The target here is a Peptidase A2 domain-containing protein from unclassified Lachnospiraceae, and the problem is to cover a site that is greasy in most places and charged in a few. At its center runs a strand, Met113 to Asn117, whose backbone can pair with a strand from a partner. Around it stand side chains from helices: Met106 and Arg110 on one side; Tyr129, Tyr132, Arg133, Phe136, Glu137, Leu140 and Tyr143 on the other. A binder must satisfy the strand's polar backbone, fill the nonpolar surface, and avoid burying charge without a partner.

Target sequence: MYSTSIKQNRCRVECIIVAEDIAVENFVVDTGAMYTCCNYLLVNDKLDETSLKDCETNCIGGLIEGDKVRFYKYALKQFTIGNIDLGEQSIWITFDQRVTDIILGMDILRQIMMIINPYNQQVHFCRNYIDYRTNFEPLLCEYN

The starting binder is a small protein of 78 residues. Its fourth strand, roughly Leu51 to Ile57, lies along the target strand, while its second and third strands face the helices.

Starting binder sequence: GPELVDEFEIEAENPNGRTLYLEVEVYKLPNTSLYAVVVLVRFSEDDPEPLFIDIFIVDDPEEEFEDVKEQVLDFLGN

Predicted complex (target, then binder):
Amino acid sequence: MYSTSIKQNRCRVECIIVAEDIAVENFVVDTGAMYTCCNYLLVNDKLDETSLKDCETNCIGGLIEGDKVRFYKYALKQFTIGNIDLGEQSIWITFDQRVTDIILGMDILRQIMMIINPYNQQVHFCRNYIDYRTNFEPLLCEYN
Amino acid sequence: GPELVDEFEIEAENPNGRTLYLEVEVYKLPNTSLYAVVVLVRFSEDDPEPLFIDIFIVDDPEEEFEDVKEQVLDFLGN
């Protein structure tokens, strides 16, 4: 179980990303986002957009007011949320420099279990229901 | 340890019209006057496991449940 806090109405989680090199970044949890996405600089600052011309692509609205942003599906060797290793994942990267947010979306969040406690402004992540049940009684005893 | 004192299931719509499937468990917290309302959320009735779990600490679960439900629906609204 990995635990973090909500600050200023945002849940930021430390993620380890392996592409060319290892990056450790704070992703913003967004249950309203279908896609985990970031600027291309996070995965490879020497990457050329034309090298991705044959990759799966999508235009995503709602990130830049009144506009859609082109993203490319990019394969990672590893994605880790805190201490939870999810193995190989794909995320969506853009070359649009207006996009500065690093978003953890439902494409990855649906693979794990998220526990939200607004009383103490904590968020917990579990691998699965068994991991949740193992930590359930200790978790509830912390609220006494 | 915490004692399960109530358990029920409901369907509810969030503000954006998405149906959520809520399993609710109510626990009495030992040596306190408090309860934990645990809301296990599925986006599909057929999902074998919940995706989100919301935990609320309340004084009176029957009186406070509608507020708890509204908070869950608002948090998970798209």

Every structure and every verdict on binding below is computed from modelled complexes; nothing has been measured.

The first candidate carries three swaps: tryptophan in place of Pro2, leucine in place of Phe52, and leucine in place of Ile57. In the starting design, loop residue Pro2 packs against target Glu137 and Leu140. On strand 4, Phe52 covers Thr31, Met106 and Met114, and Ile57 sits against Tyr119 and Tyr143. The candidate is predicted to bind worse, so the starting design remains the current lead. Trp2 keeps only Leu140, Leu52 gives up Thr31 and Met106 for Ile116, and Leu57 keeps Tyr143 while its backbone hydrogen-bonds to Tyr119. Leucine's smaller side chain may cover less than phenylalanine's, but the three effects cannot be separated.

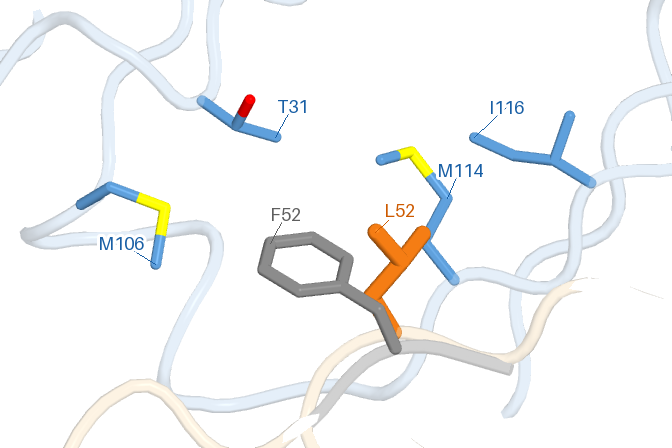
Leucine in place of binder Phe52, with the old side chain in gray, the new one in orange, and target residues Thr31, Met106, Met114 and Ile116 in blue. In every panel, a dashed line is a polar contact in that particular model; the text counts only contacts that most of the models share.

The next candidate places valine in place of Ile53, in the middle of strand 4. Ile53 packs on target Met113, Ile115 and Tyr132, and its backbone pairs with Met114 and Ile116. Predicted affinity falls, and the swap is dropped. The backbone pairing survives and so do the contacts with Ile115 and Tyr132, but Met113 is lost. Valine is one carbon shorter, which probably leaves that part of the surface less well filled.

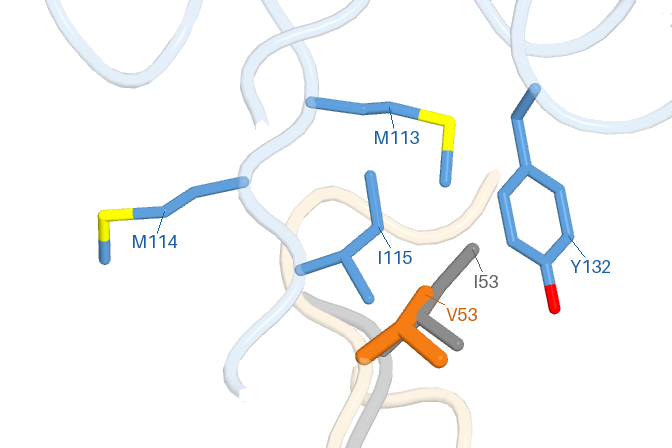
Valine in place of binder Ile53, near target residues Met113, Met114, Ile115 and Tyr132.

Now strand 3: isoleucine in place of Val38, a residue that rests on target Phe136. This candidate is expected to be a stronger binder and becomes the current lead. Ile38 still packs on Phe136, and nearby Leu29 now reaches Leu140 and Tyr143, although Tyr27 and Ile55 both let go of Leu140. The likely gain is the extra carbon, which adds nonpolar bulk beside an aromatic ring.

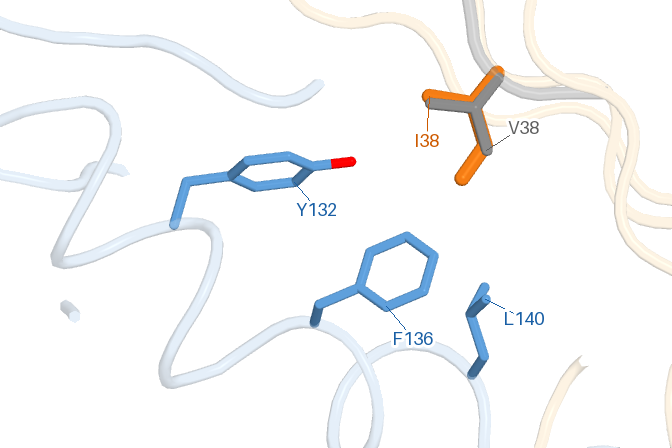
Isoleucine in place of binder Val38, near target residues Tyr132, Phe136 and Leu140.

Another set of three follows: aspartate in place of Tyr35 on strand 3, lysine in place of Glu45 in a loop, and proline in place of Gly77 near the end of the chain. None of the old residues holds a steady contact with the target. The set is predicted to be beneficial, and all three swaps are carried forward in the new current lead. Asp35 and Lys45 still make no steady contact, while Pro77 lies loosely near Thr31 and Gly32. Elsewhere, Ile38 and Ile55 gain Leu140, but Thr32, Ala36 and Phe56 each lose a contact. These mixed changes do not explain the gain or show which swap earns it.

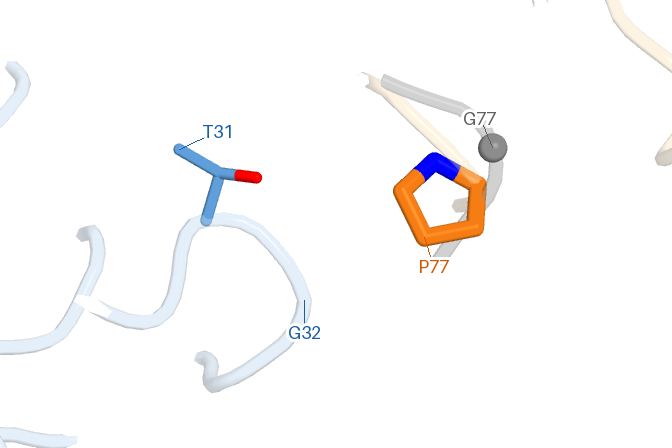
Proline in place of binder Gly77, near target residues Thr31 and Gly32.

The following candidate puts proline in place of Ile57, the strand 4 residue packed on target Tyr119 and Tyr143. It is predicted to bind much worse, and the lead stands. Pro57 still touches both tyrosines, so the loss must come from elsewhere. Tyr27 and Ile38 both come away from Phe136, and Pro2 trades Glu137 for Cys141. Proline has no backbone N–H and restricts the chain, so it plausibly disturbs the strand that carries it.

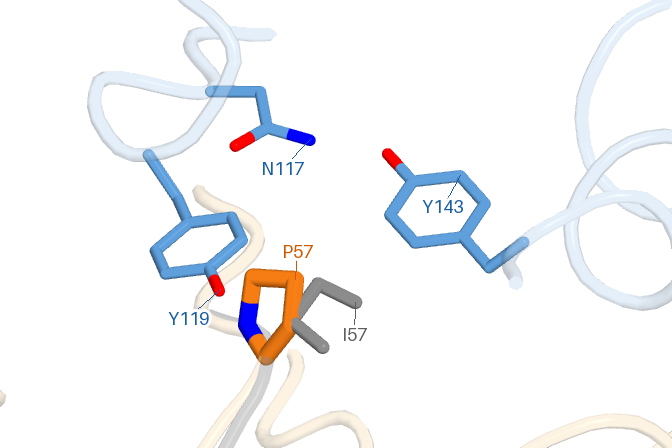
Proline in place of binder Ile57, near target residues Asn117, Tyr119 and Tyr143.

At the start of strand 4, asparagine now stands in place of Leu51, which packs on target Arg110 and pairs through its backbone with Met114. Predicted affinity falls steeply, and the swap is rejected. Asn51 makes only loose contact with Ile112, Met113 and Met114; both the packing on Arg110 and the steady backbone pairing are gone. A short, polar side chain is probably a poor substitute for leucine's nonpolar reach toward Arg110.

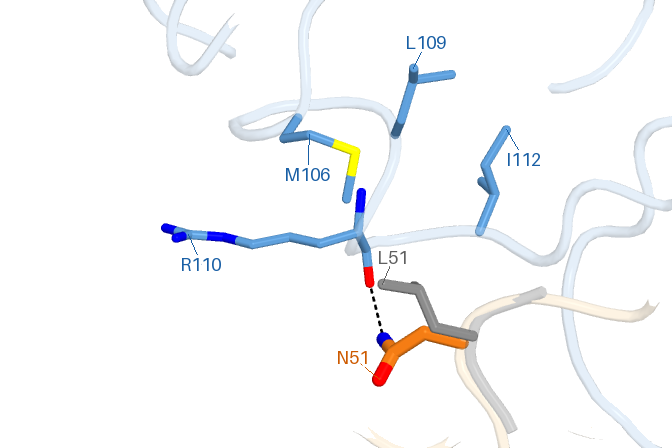
Asparagine in place of binder Leu51, near target residues Met106, Leu109, Arg110 and Ile112.

Three swaps again: phenylalanine in place of Tyr27, phenylalanine in place of Leu40, and valine in place of Ile57. In the current lead Tyr27 packs on target Phe136, Leu40 on Tyr129, and Ile57 on Tyr119 and Tyr143. The candidate is expected to be a far weaker binder and is set aside. Phe40 gains Tyr132 and Val57 keeps both its tyrosines, but Phe27 only brushes Leu140, and Ile38 also leaves Phe136. Weaker cover of Phe136 may be part of the trouble, though the set does not reveal which swap is to blame.

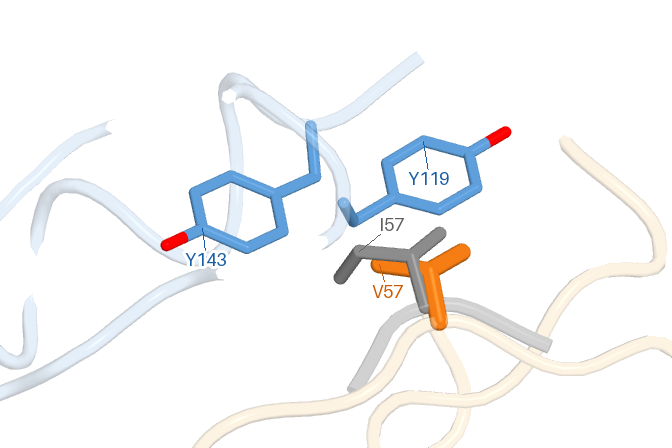
Valine in place of binder Ile57, near target residues Tyr119 and Tyr143.

Next comes lysine in place of Leu29, a loop residue that packs on target Leu140 and Tyr143. The swap is predicted to be deleterious, so leucine stays. The side chain of Lys29 hydrogen-bonds to the backbone of Tyr143, but the packing disappears, and Ile55 also loses Leu139 and Leu140. The new hydrogen bond apparently does not repay the cost of putting a charge where a nonpolar side chain had been.

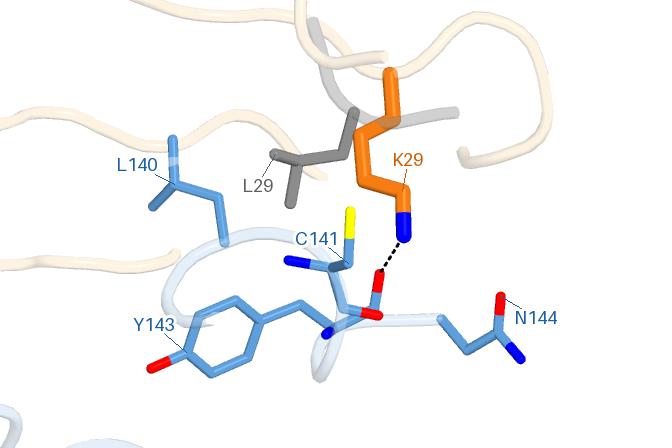
Lysine in place of binder Leu29, near target residues Leu140, Cys141, Tyr143 and Asn144.

The same position is tried with methionine in place of Leu29, against the same two target residues, Leu140 and Tyr143. This swap is predicted to be neutral, and the lead is left unchanged. Met29 keeps both contacts; Ala36 gains Leu140, while Phe75 loses Ile116. Methionine is nonpolar and close to leucine in size, which probably explains why so little changes.

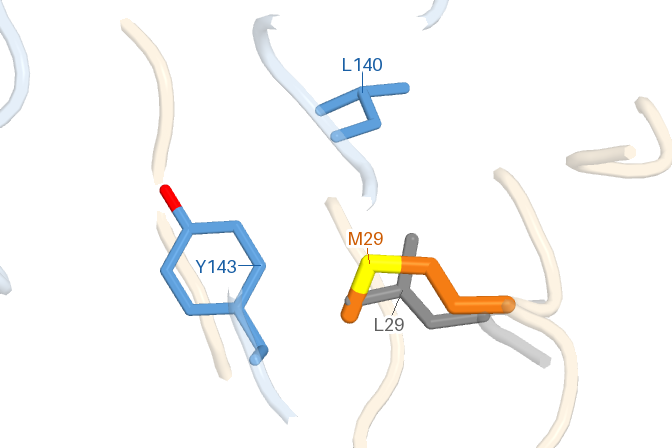
Methionine in place of binder Leu29, near target residues Leu140 and Tyr143.

A few residues along the same loop, arginine is placed in place of Thr32, which lies loosely against target Tyr143 and Asn144. The candidate is predicted to bind much worse and is not kept. The model no longer settles on a trustworthy placement, so there are no new contacts to interpret. Arginine is far larger than threonine and charged, and this spot may not accommodate it.

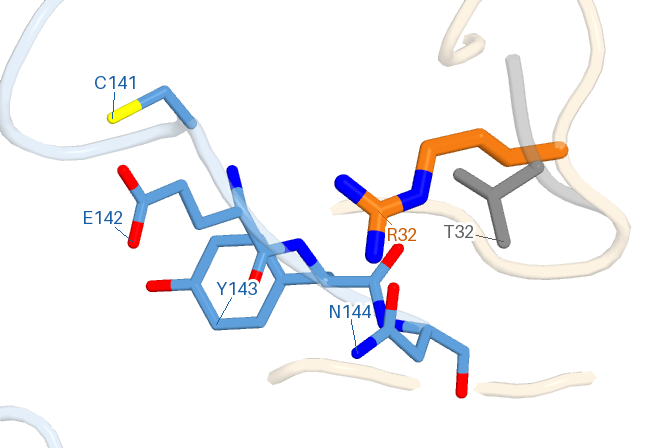
Arginine in place of binder Thr32, laid onto the earlier design's pose, near target residues Cys141, Glu142, Tyr143 and Asn144.

Back on strand 3, threonine goes in place of Ile38, which in the current lead packs on target Phe136 and Leu140. Predicted affinity drops sharply, and isoleucine is retained. Thr38 keeps Phe136 but loses Leu140. Ala36 picks up Leu140, and Glu25 forms a salt bridge with Arg133, yet neither appears to compensate. Threonine is smaller and carries a polar hydroxyl, a likely handicap on this nonpolar patch.

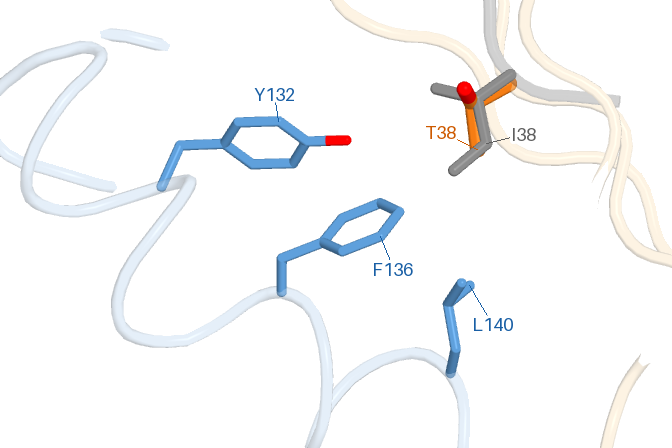
Threonine in place of binder Ile38, near target residues Tyr132, Phe136 and Leu140.

The next candidate combines tyrosine in place of Glu49, valine in place of Phe52, and methionine in place of Ile53. In the lead, Glu49 packs on target Tyr129; Phe52 covers Thr31, Met106 and Met114; Ile53 packs on Met113, Ile115 and Tyr132 and pairs with Met114 and Ile116. The set is predicted to be strongly deleterious, and none of it is carried forward. Tyr49 finds a wide set of neighbors, from Gln111 to Met113 plus Asn128 and Tyr129. Val52, however, touches its surroundings only lightly, and Met53 gains Phe136 but loses Met113 and the backbone pairing with Met114. The whole binder shifts, so the fault cannot be pinned on one swap.

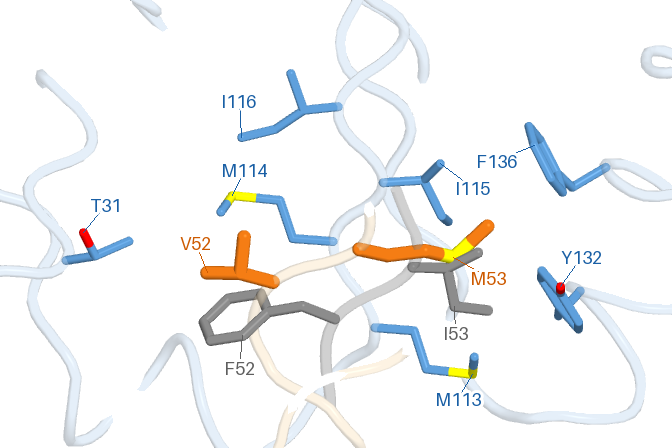
Methionine in place of binder Ile53 and valine in place of Phe52, near target residues Thr31, Met113, Met114, Ile115, Ile116, Tyr132 and Phe136.

Just before strand 4, alanine takes the place of Pro50, which packs on target Met113 and Tyr129. This candidate is expected to be a much weaker binder, and proline stays. No reliable arrangement of the complex emerges, so the new contacts cannot be read. Alanine is smaller than proline, and the lost nonpolar surface is one plausible cause.

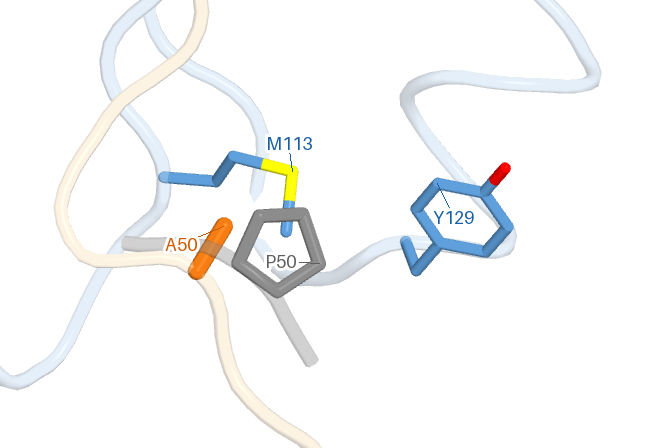
Alanine in place of binder Pro50, laid onto the earlier design's pose, near target residues Met113 and Tyr129.

Position 51 returns with lysine in place of Leu51, the residue that packs on target Arg110 and pairs with Met114. The swap is predicted to be neutral; the lead keeps leucine. Lys51 sits loosely near Arg110, Ile112, Met113 and Met114, without the steady backbone pairing. Asparagine loses that pairing too, so its loss alone cannot explain asparagine's poor showing. Lysine's long carbon chain may preserve some of the reach that asparagine lacks, despite a positive charge near Arg110.

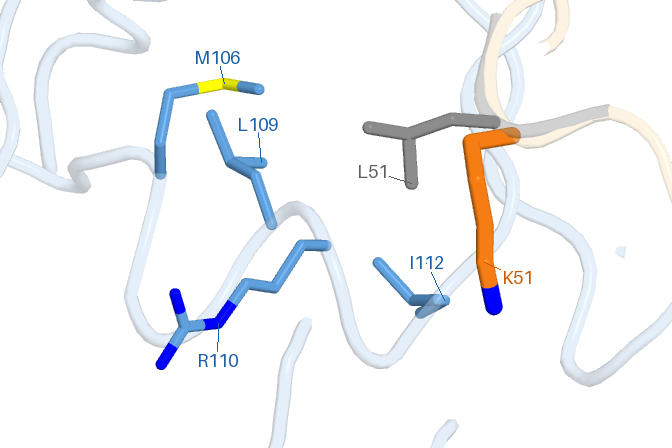
Lysine in place of binder Leu51, near target residues Met106, Leu109, Arg110 and Ile112.

On strand 2, alanine is put in place of Glu25, which makes light contact with target Tyr129 and Arg133. The candidate is predicted to bind much worse, and glutamate is kept. Ala25 has no steady contact of its own, Tyr27 and Ile38 lose Phe136, and Pro2, Pro30 and Asn31 turn toward Cys141. Removing a negative charge near the positive Arg133 is a likely contributor.

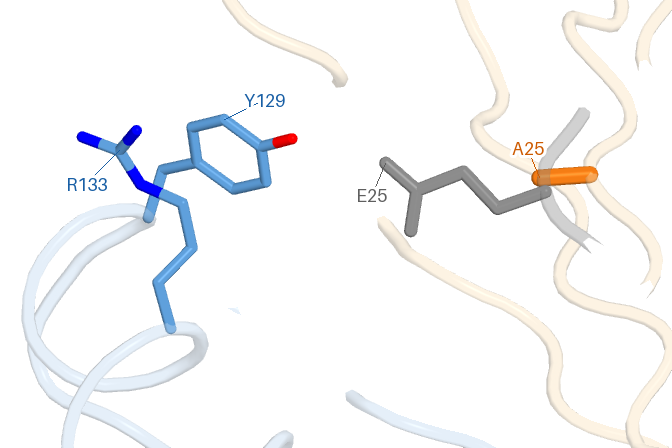
Alanine in place of binder Glu25, near target residues Tyr129 and Arg133.

Position 51 is tested once more, with phenylalanine in place of Leu51 and the same starting contacts, Arg110 and the backbone of Met114. Predicted affinity falls, and leucine remains. Phe51 holds Arg110 and adds Met106, but the steady pairing with Met114 is gone, and neighboring Phe52 loses both Thr31 and Met106. The larger ring may be crowding Phe52 out of its place.

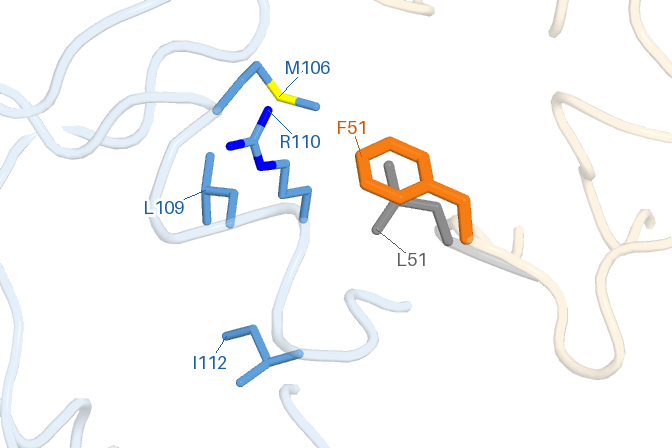
Phenylalanine in place of binder Leu51, near target residues Met106, Leu109, Arg110 and Ile112.

In the loop before strand 3, valine stands in place of Leu34, which lightly touches target Tyr119, Tyr143 and Asn144. The swap is predicted to be deleterious and is not adopted. Val34 touches only Tyr143, again lightly. Its shorter side chain probably reaches less of the surface.

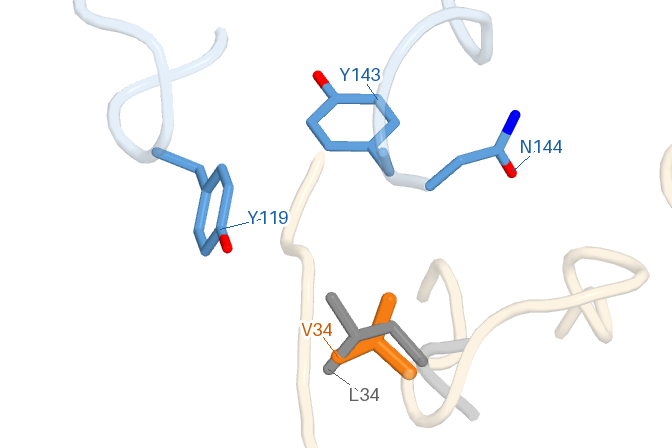
Valine in place of binder Leu34, near target residues Tyr119, Tyr143 and Asn144.

Midway along strand 4, phenylalanine is placed in place of Asp54, whose contact with target Ile116 is slight. The candidate is predicted to bind better and becomes the current lead. Phe54 packs firmly on Ile116, and Phe56 regains Pro118. Exchanging a charged side chain for a large nonpolar one beside isoleucine is a sensible explanation.

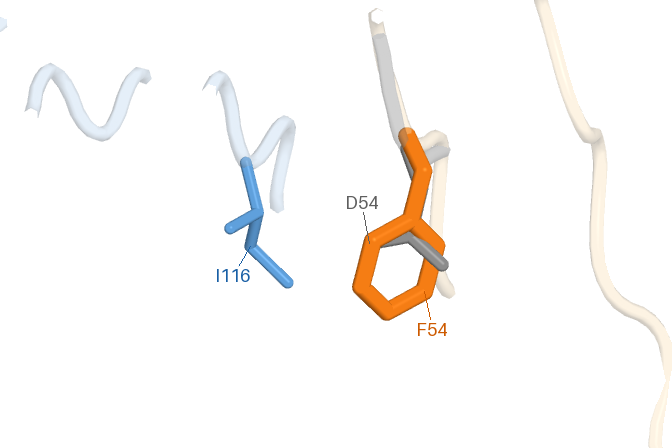
Phenylalanine in place of binder Asp54, near target residue Ile116.

Finally for strand 4, valine alone goes in place of Ile57, which packs on target Tyr119 and Tyr143. The swap is predicted to be neutral, and the lead keeps isoleucine. Val57 holds both tyrosines, probably because it is still nonpolar and only one carbon smaller. This makes valine at 57 a less likely culprit in the earlier set with Phe27 and Phe40, although the lead has since gained Phe54.

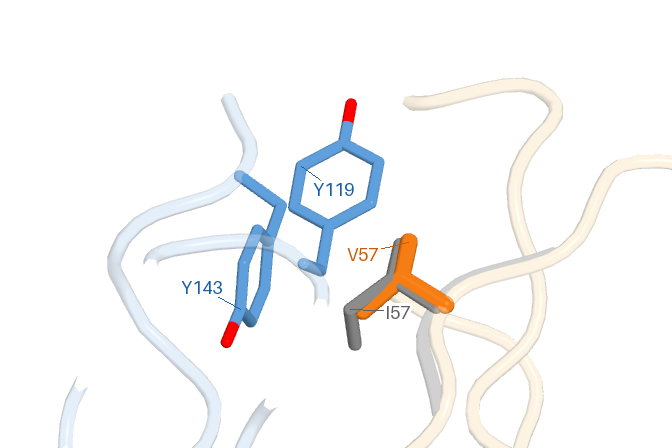
Valine in place of binder Ile57, near target residues Tyr119 and Tyr143.

The best design overall is therefore the lead with Phe54. It differs from the starting binder by Asp35, Ile38, Lys45, Phe54 and Pro77, and it is predicted to bind far better than that starting point.

Final binder sequence: GPELVDEFEIEAENPNGRTLYLEVEVYKLPNTSLDAVIVLVRFSKDDPEPLFIFIFIVDDPEEEFEDVKEQVLDFLPN

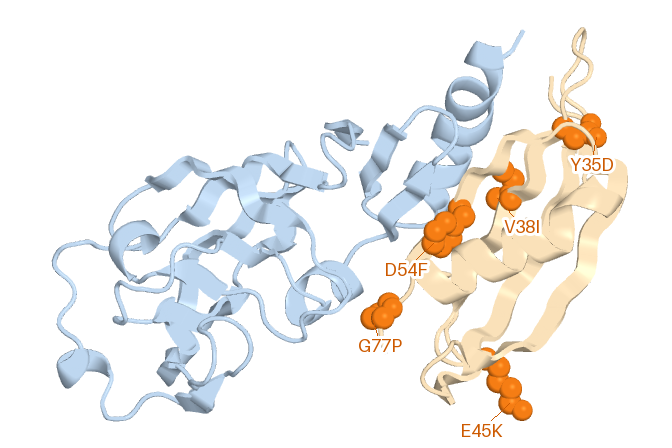
The whole final complex, with the target in pale blue, the binder in pale orange, and the side chains that differ from the starting design as orange spheres.

What does this target want from a binder? The predictions favor a strand laid along Met113 to Asn117, with nonpolar side chains on both flanks. At 53, isoleucine is preferred to valine; methionine there was tried only in company. At 54, phenylalanine is preferred to aspartate. At 57, isoleucine and valine look equivalent, while proline is best avoided. At 51, leucine or lysine serves, phenylalanine is worse, and asparagine is much worse. Keep Pro50 rather than alanine.

Facing the helices, the predictions favor isoleucine at 38 over valine, and strongly over threonine, to cover Phe136 and Leu140. Position 29 wants an uncharged, nonpolar side chain such as leucine or methionine, not lysine. Leucine beats valine at 34. Glutamate at 25 is worth keeping near Arg133, and arginine at 32 is one to avoid.

Some lessons stay open. Phe52, Tyr27 and Leu40 look useful where they are, but their replacements were only tested in groups, as were those of Pro2 and Glu49. Asp35, Lys45 and Pro77 arrived together, so their shared benefit cannot be divided. The broad advice is to protect the strand pairing, fill nonpolar surface with side chains of the right size, and place charge only where the target offers a partner or the side chain can stay clear of greasy surface.